The target is an Nlp family transcriptional regulator from Rhodospirillales, possibly just one domain of the protein.

Target sequence: MALANQHPEDVKAAVRKTGITLTALGIRAGIPGATVRKCLYTPCPKGNRVVADYLGLDLFALWPEWYDRDGNRLSSRSRKTSAARSAGHRQKAAAA

The site is a patch of helices and adjoining loops. It offers the positive charges of Lys17 and Arg28, the nonpolar side chains of Ala14 and Leu57, and accessible backbone at Thr18 and Gly19 and from Asp53 to Gly56. The binder is an antibody Fv.

Starting design: VH: EVQLQQSGPELVKPGASVKVSCKASGYTFTNYPLYWVKQNHGESLEWIAYIDTFNGDTFYNQKFQGKATVTLDKSSSTAFMHLNSLTSEDSAVYYCARIHGALNFWGQGTLVTVSA VL: QAVVTQESALTTSPGETVTLTCRSSTGAALDSYGVNWVQEKPDHLFSGLIGVLNYRAPGVPARFSGSLTGDKAVLTITGAQTEDEAIYFCALWDDKHLVFGGGTKLTVL

The predicted pose of the binder on its target:
């Protein structure tokens, strides 16, 4: 099955189930609430990392269309080249 | 290394009060809410309360309204739960926990024994 | 008010696959963002196993996996080991309320 990003409303609900809003998460992380909300729809590494860290998930777990397994931002060529390098590199480094 | 270190066991008489502490380390205390959980003699778990460590907002299980009061000291990264008017039914192990998202971190538990 | 039901006890053997279930009394389909699994080992040692998106917490052995089937959350232990003898709780979110199941005592003989 092709990997797909988590639906923005599902991510929003996941944050709200912990008792806070995306705006509140933004305030405590020092970023605008609008940035946290928009990062669910378009790649925004700062906002994406804030949300992922809060939920205790990897960027790849939430947004496999935007990030590789190492959390590096994907480009149009990354699936063919850097995904192979990142997978090999990450697997060996993460064996700890 | 997230750690939640709770205060030691309490042996108290009926009618007394107890204050359980939960000191957080290994993460930014105000970034994540904390939960208080009671483990009954039958090993069942009951959620007691939630506290937003950023702004101090609390939400209580109705069963524990008036019984439990949860507070914070942000400067020491410590949460507190005060239990009042103790009876033998309050004898239990009490936990603080960071139960949110994909990850759960639990304190070691605080045994409270209410004995005449 | 939702009641969360789990098997009270299960017995398995080393190397066997065992499944633990968790169900809300409402019968409603479960949301993968609303289910958590927690293990209690002897001496009140609680640790999270499976969280949001059936995500396995770092350090949890790969033999543990979570899944959802309609109104059931399922924890599967593929190739149970003697150290898996423990009590397993599921926790379900009902709005801001966290509701624990009664716990399943797993014995590995």
């Amino acid at each position: 099955m092709a990997l797909a990003n988590q639906h923005p409303e599902d991510v929003k609900a996941a944050v709200r189930k912990t008792g806070i809003t995306l705006t509140a998460l933004g305030i405590r992380a020092g970023i605008p609430g609008a940035t946290v909300r928009k990062c669910l729809y378009t790649p925004c590494p700062k906002g994406n990392r804030v949300v992922a860290d809060y939920l205790g998930l990897d960027l790849f777990a939430l947004w496999p269309e935007w990030y590789d397994r190492d959390g590096n931002r994907l480009s149009s060529r990354s699936r063919k080249t850097s995904a192979a390098r990142s997978a090999g590199h990450r697997q060996k480094a993460a064996a700890a | 290394e997230v750690q939640l270190q709770q205060s030691g066991p309490e042996l108290v008489k009926p009618g007394a009060s107890v204050k359980v502490s939960c000191k957080a380390s290994g993460y930014t205390f105000t970034n994540y809410p904390l939960y208080w959980v009671k483990q009954n003699h039958g090993e069942s778990l009951e959620w007691i309360a939630y506290i937003d460590t950023f702004n101090g907002d609390t939400f209580y299980n109705q069963k524990f309204q008036g019984k439990a009061t949860v507070t914070l000291d942000k400067s020491s990264s410590t949460a507190f739960m005060h239990l009042n008017s103790l009876t033998s039914e309050d004898s239990a192990v009490y936990y603080c926990a960071r139960i949110h998202g994909a990850l759960n971190f639990w304190g070691q538990g605080t045994l409270v024994t209410v004995s005449a | 008010q939702a009641v969360v039901t789990q098997e009270s006890a299960l017995t398995t053997s080393p190397g066997e696959t065992v499944t633990l279930t968790c169900r809300s009394s409402t019968g409603a389909a479960l949301d993968s963002y609303g289910v958590n699994w927690v293990q209690e080992k002897p001496d009140h040692l609680f640790s999270g196993l499976i969280g949001v998106l059936n995500y396995r917490a770092p350090g949890v052995p790969a033999r543990f996996s979570g899944s959802l089937t309609g109104d059931k959350a399922v924890l599967t232990i593929t190739g149970a080991q003697t150290e898996d003898e423990a009590i397993y709780f599921c926790a379900l979110w009902d709005d801001k309320h966290l509701v624990f199941g009664g716990g399943t005592k797993l014995t590995v003989l």

Numbering is sequential along each chain. Binder residues always carry VH or VL, and residues without a prefix belong to the target. All structures and binding changes here are computed, and none is measured.

In the starting design, VH CDR-H1 and CDR-H3 meet the stretch around Tyr54, while CDR-H2 reaches Gly19 and Arg28. The VL loops cover Gln6, Ala14, Lys17 and Leu57. Each mutant is built on the working design, the best so far, and compared with it.

The first mutant is VH P33Y, in CDR-H1, where the proline rests against Tyr54. The edit is predicted to be detrimental to binding. The complex can no longer be modelled reliably, so the new contacts are unknown. A large ring may not fit where the compact proline sits.

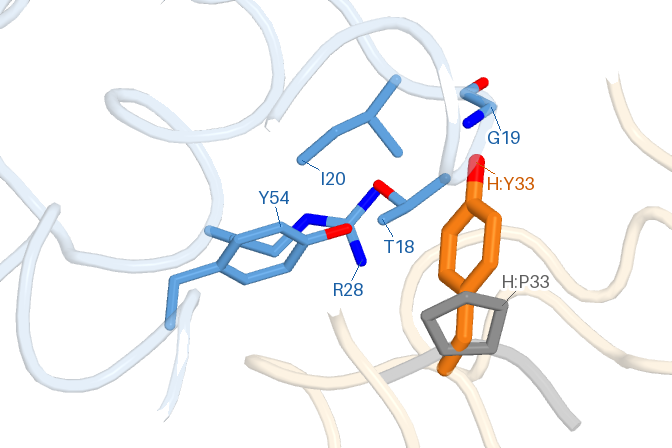
VH P33Y near Thr18, Arg28 and Tyr54, with the old side chain gray, the new one orange and the target's residues blue. Only one of the repeated predictions is pictured each time, with dashes for its possible hydrogen bonds; the text goes by what most predictions agree on, which may be fewer bonds.

VL G34Y replaces a CDR-L1 glycine that only grazes Lys17. The mutant ranks level with the working design for predicted binding. The tyrosine lies against Lys17, but the salt bridge from VL Asp31 to that lysine disappears, so gains and losses may cancel.

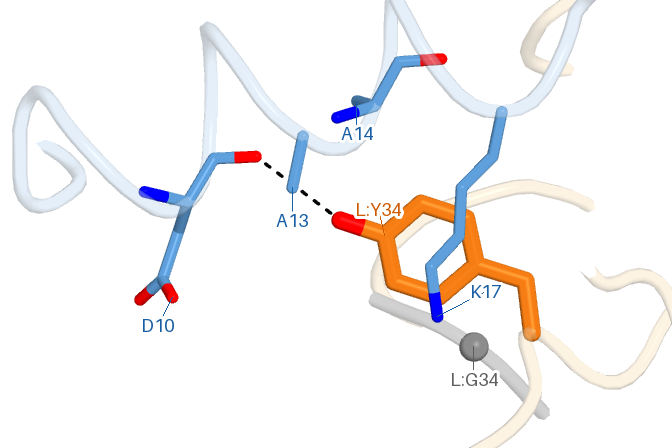
VL G34Y near Ala14 and Lys17.

VH L103N changes a CDR-H3 leucine that leans on Gly56. Modelled binding is tighter, and the mutant becomes the working design. The asparagine hardly reaches Gly56, but the Fv repositions: VL Tyr33 gains contact with Ala13 and Lys17, and VL Val52 with Ala14. The benefit probably comes from this new seating.

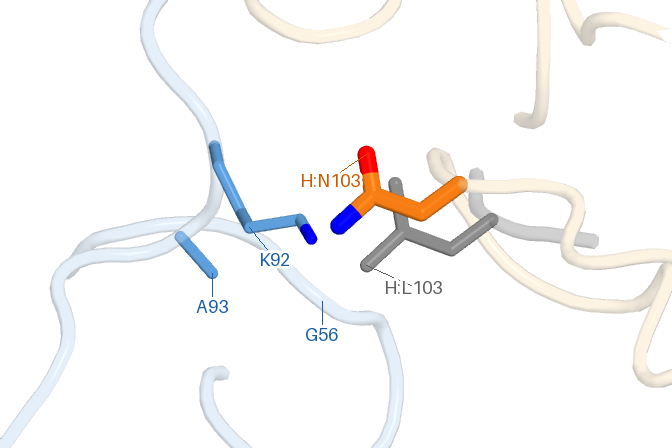
VH L103N near Gly56.

VL L53Y, in CDR-L2, replaces a leucine touching Gln6 and Ala14. It is predicted to weaken binding. The tyrosine reaches Leu57 and hydrogen-bonds to the Asp10 backbone, but both it and VL Val52 lose Ala14. In this setting, the new bond apparently does not pay for the lost nonpolar contact.

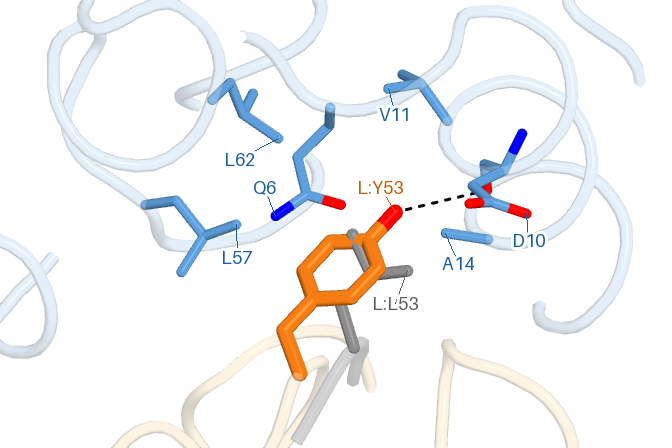
VL L53Y near Gln6, Asp10, Ala14 and Leu57.

VL V52F + VL R56E alters the CDR-L2 valine against Ala14 and an arginine with no lasting target contact. Predicted binding ranks alongside the working design's. The phenylalanine meets Leu55 instead of Ala14, and the glutamate makes no lasting contact either. Packing seems to be traded rather than added.

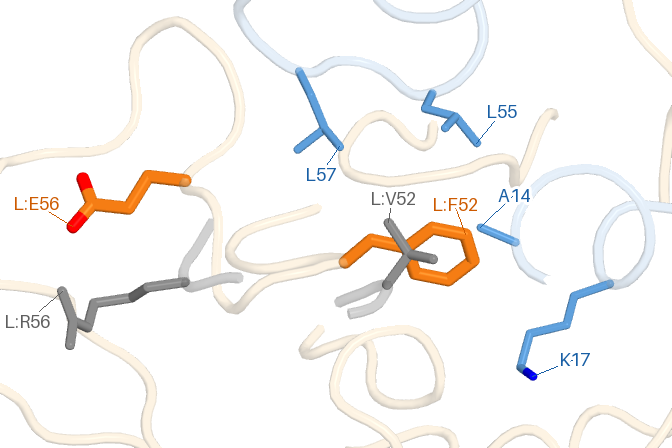
VL V52F + VL R56E, shown near Ala14, Leu55 and Leu57.

VH F54Y adds a hydroxyl to the CDR-H2 ring lying against Arg28. Binding is expected to stay about the same. The tyrosine keeps that contact, and its hydroxyl finds no partner on the target.

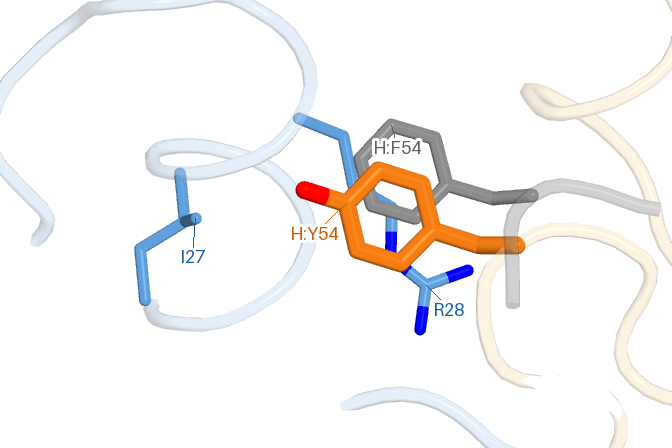
VH F54Y near Ile27 and Arg28.

VH F54Y + VL L53S pairs that edit with shortening the leucine on Gln6 and Ala14. The pair is predicted to harm binding. The tyrosine stays on Arg28, but the serine loses touch with the target and the Fv moves. Since VH F54Y alone is neutral, the serine is the likely cause, and new hydrogen bonds from VH Asn103 do not compensate.

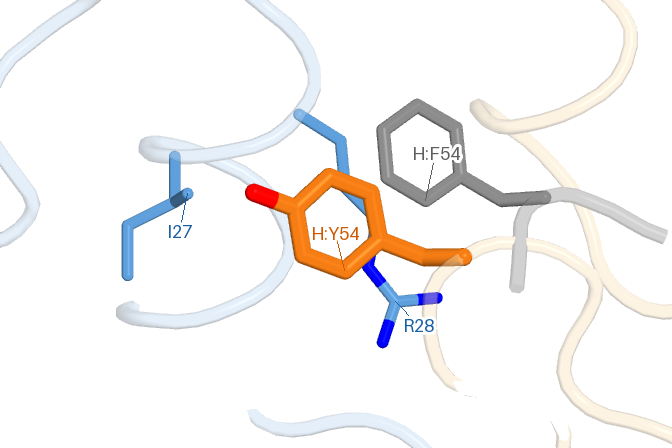
VH F54Y near Ile27 and Arg28, in the mutant also carrying VL L53S.

VL D94Q removes a CDR-L3 charge that forms a salt bridge with Lys17. The mutant ranks equally for computed binding. The glutamine only brushes Lys17, while VL Lys96 gains contact with Gly19. The bridge may be worth little, as is common for charge pairs exposed to water.

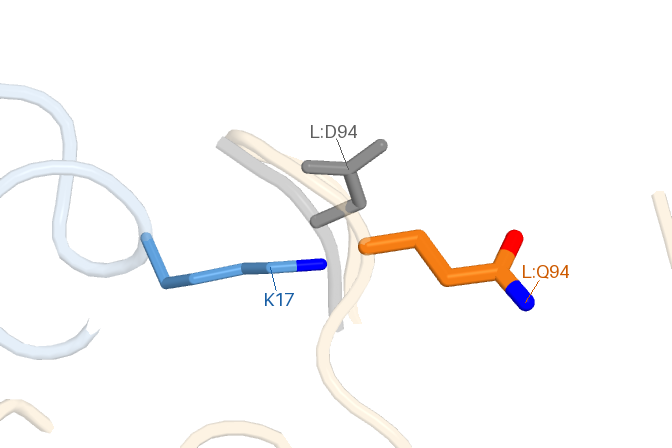
VL D94Q near Lys17.

Next is VH A102S + VL K96G. The CDR-H3 alanine touches Leu57 and shares a backbone hydrogen bond with Leu55, and the CDR-L3 lysine skims Gly19. Modelled binding is looser. The serine keeps the backbone bond and adds one to the Gly56 backbone but loses Leu57, while the glycine has no lasting contact. Lost packing or a more flexible CDR-L3 could be responsible.

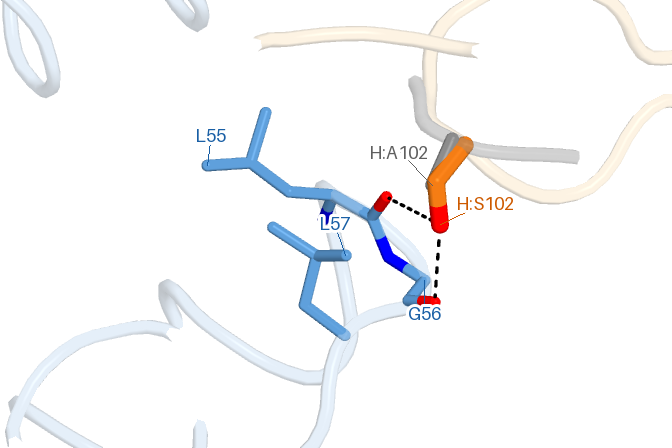
VH A102S near Leu55, Gly56 and Leu57, in the mutant also carrying VL K96G.

VH F54T swaps the ring against Arg28 for a small polar side chain. It is predicted to be unfavorable for binding. The threonine still touches Arg28 and even hydrogen-bonds to it. A broad aromatic face, as phenylalanine and tyrosine both offer, probably suits the arginine better.

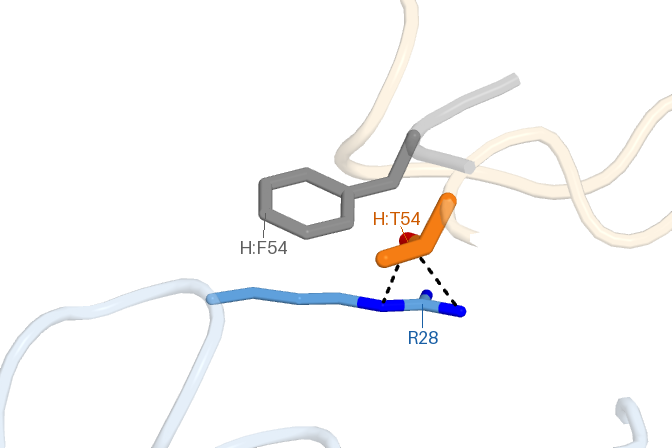
VH F54T near Arg28.

VH H100N + VL G34I changes the CDR-H3 histidine against Thr18 and Tyr54, and the CDR-L1 glycine, now without lasting contact. The mutant ranks far higher for predicted binding and becomes the working design. The asparagine hydrogen-bonds to the backbone of Asp53 and Tyr54, and the isoleucine lies against Lys17. The Fv resettles, bringing VL Val52 onto Leu55 and Leu57. An amide suits exposed backbone and an aliphatic group suits the lysine's carbon chain, but neither edit can be credited alone.

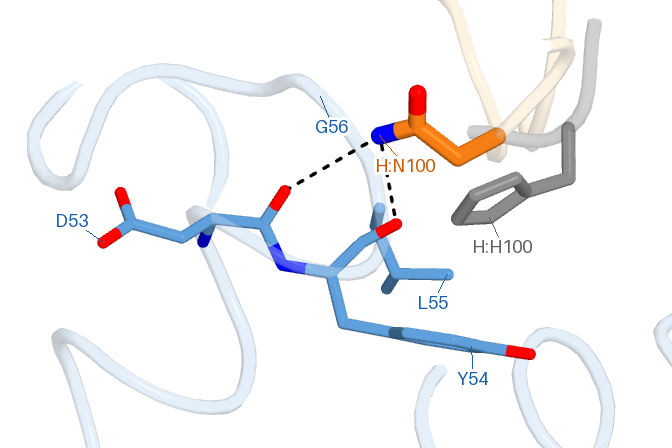
VH H100N near Asp53 and Tyr54, in the mutant also carrying VL G34I, with the old binder laid onto the new pose.

VH F54Y returns on this background, where the phenylalanine touches both Ile27 and Arg28. Binding is expected to be on par with the working design's. Both contacts persist, again suggesting that the hydroxyl matters little.

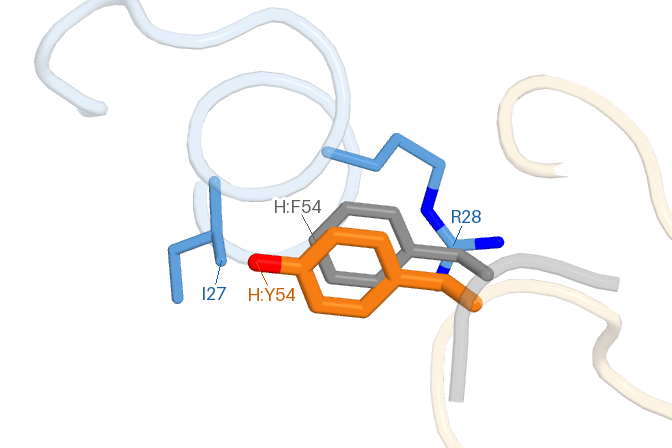
VH F54Y beside Ile27 and Arg28.

VL V52P replaces the valine now nestled among Ala14, Leu55 and Leu57. The edit is predicted to impair binding. The proline retains only slight contact with Ala14, and VH Ala102 loses Leu57. Uncovering this nonpolar patch is the likely cost, and proline may also distort the loop.

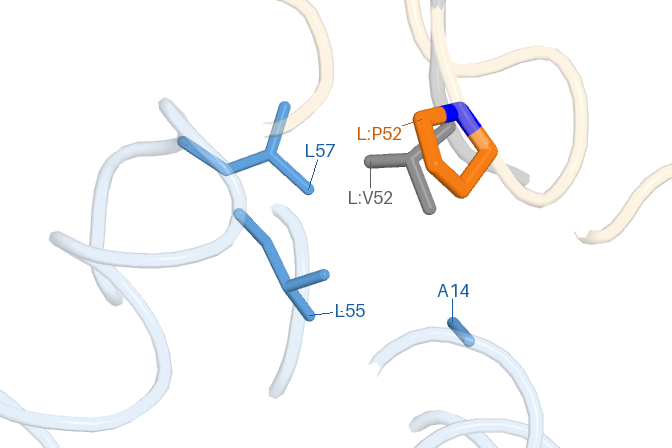
VL V52P near Ala14, Leu55 and Leu57.

VH G101D + VL Y33F changes a CDR-H3 glycine that skims Tyr54 and Leu55, and a CDR-L1 tyrosine that skims Lys17. The mutant ranks far lower for predicted binding. The aspartate presses against Leu55 and Gly56, the phenylalanine remains marginal, and VL Val52 loses Ala14 and Leu57. An unpaired charge in a tight space is a plausible cause, though the edits are not tested separately.

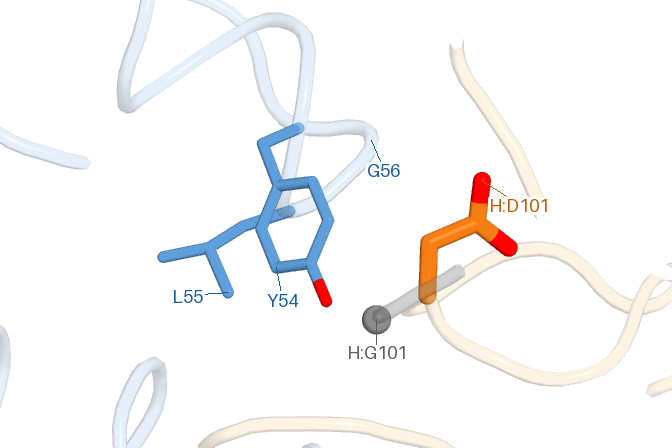
VH G101D near Tyr54, Leu55 and Gly56, in the mutant also carrying VL Y33F.

VL L53F + VL W93L replaces the CDR-L2 leucine, now touching only Gln6, and the CDR-L3 tryptophan against Thr18. Modelled binding is tighter, and this becomes the working design. The phenylalanine spreads across Gln6, Asp10, Ala14, Leu57 and Leu62, and the leucine meets Lys17 and Thr18. VH Tyr50 also gains hydrogen bonds to the Thr18 and Gly19 backbone. The ring may fill a hollow while the smaller leucine eases the fit, but their shares are unknown.

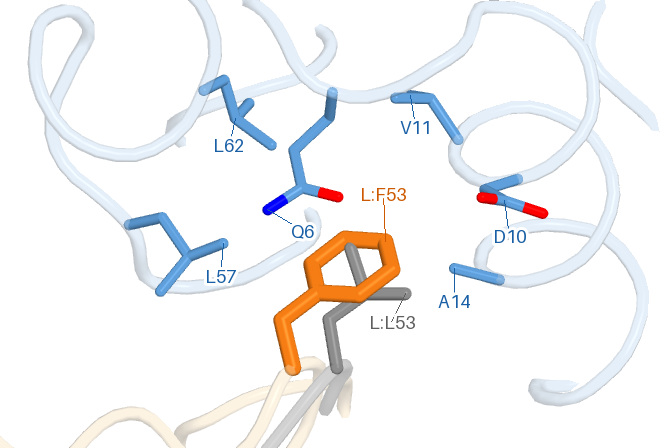
VL L53F near Gln6, Asp10, Ala14, Leu57 and Leu62, in the mutant also carrying VL W93L.

VH N103Q + VL I34Y enlarges the asparagine lightly touching Leu55 and Gly56, and the isoleucine against Ala14 and Lys17. The pair is predicted to reduce binding. The glutamine only grazes Gly56, and the tyrosine keeps Lys17 but trades Ala14 for Thr18. Isoleucine may fit this helix face better, consistent with tyrosine's earlier lack of advantage over glycine, though the glutamine could contribute.

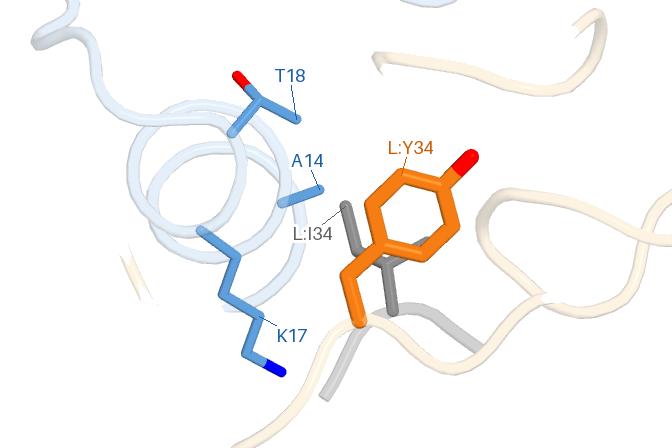
VL I34Y near Ala14, Lys17 and Thr18, in the mutant also carrying VH N103Q.

VH Y50P + VL Y55S removes a CDR-H2 tyrosine that hydrogen-bonds to the Thr18 and Gly19 backbone, and a CDR-L2 tyrosine against Leu57 and Ala61. The mutant ranks about equally for predicted binding. The proline has no lasting contact and the serine scarcely reaches Leu57. The contacts do not explain why so much loss is tolerated.

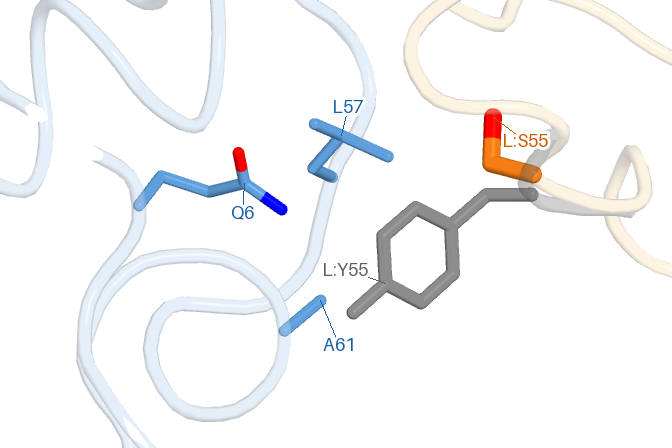
VL Y55S near Leu57 and Ala61, in the mutant also carrying VH Y50P.

VH Y32F + VL F53Y takes the hydroxyl off the CDR-H1 ring against Tyr54 and adds one to the CDR-L2 ring spanning Gln6, Asp10, Ala14, Leu57 and Leu62. Binding is expected to be little changed. VH Phe32 keeps Tyr54. VL Tyr53 again gives up Ala14 and bonds to the Asp10 backbone, but this time it also touches Leu62, which may help explain why it is tolerated here.

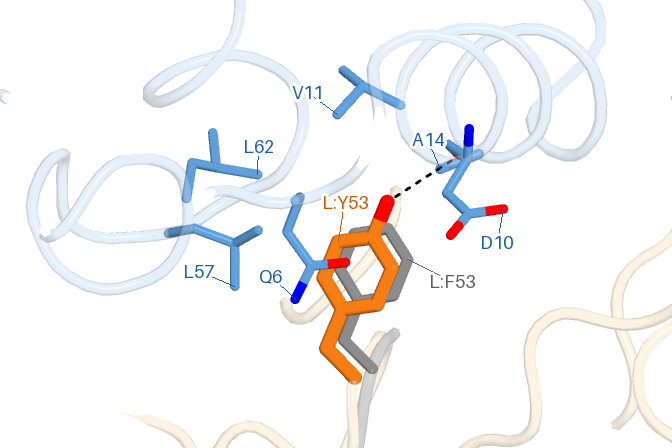
VL F53Y near Asp10, Ala14, Leu57 and Leu62, in the mutant also carrying VH Y32F.

The best design overall carries VH H100N + VH L103N + VL G34I + VL L53F + VL W93L. Its interface is modelled with confidence, and its predicted binding is far better than the starting design's.

Final design: VH: EVQLQQSGPELVKPGASVKVSCKASGYTFTNYPLYWVKQNHGESLEWIAYIDTFNGDTFYNQKFQGKATVTLDKSSSTAFMHLNSLTSEDSAVYYCARINGANNFWGQGTLVTVSA VL: QAVVTQESALTTSPGETVTLTCRSSTGAALDSYIVNWVQEKPDHLFSGLIGVFNYRAPGVPARFSGSLTGDKAVLTITGAQTEDEAIYFCALLDDKHLVFGGGTKLTVL

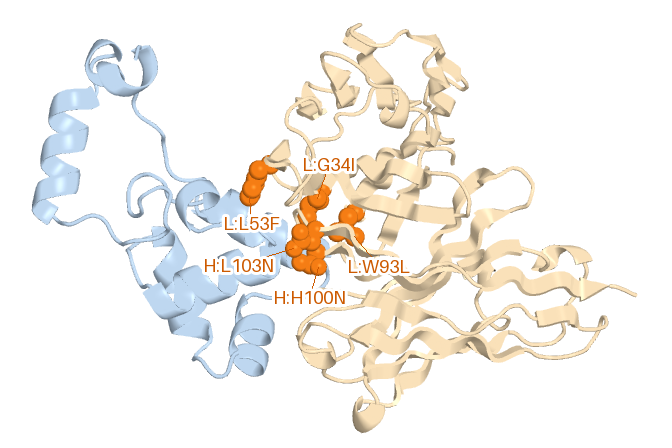
The final complex, with the target pale blue, the binder pale orange and the side chains that differ from the start as orange spheres.

The predictions favor a binder that covers the nonpolar patch around Ala14, Leu57 and Leu62, using valine at VL 52, phenylalanine at VL 53 and alanine at VH 102. Beside Lys17 they favor aliphatic side chains, isoleucine at VL 34 and leucine at VL 93, while the salt bridge from VL 94 is dispensable. Along the backbone from Asp53 to Gly56 they favor a compact CDR-H3, with asparagine at VH 100 and VH 103 and glycine at VH 101. Arg28 is best met by phenylalanine or tyrosine at VH 54, alongside the untested salt bridge from VH Asp52. Some of these preferences rest on paired edits and hold most safely in combination.

The predictions disfavor tyrosine at VH 33, proline at VL 52, serine at VL 53, threonine at VH 54 and probably a charge at VH 101. Across the site, a new hydrogen bond seldom makes up for lost packing.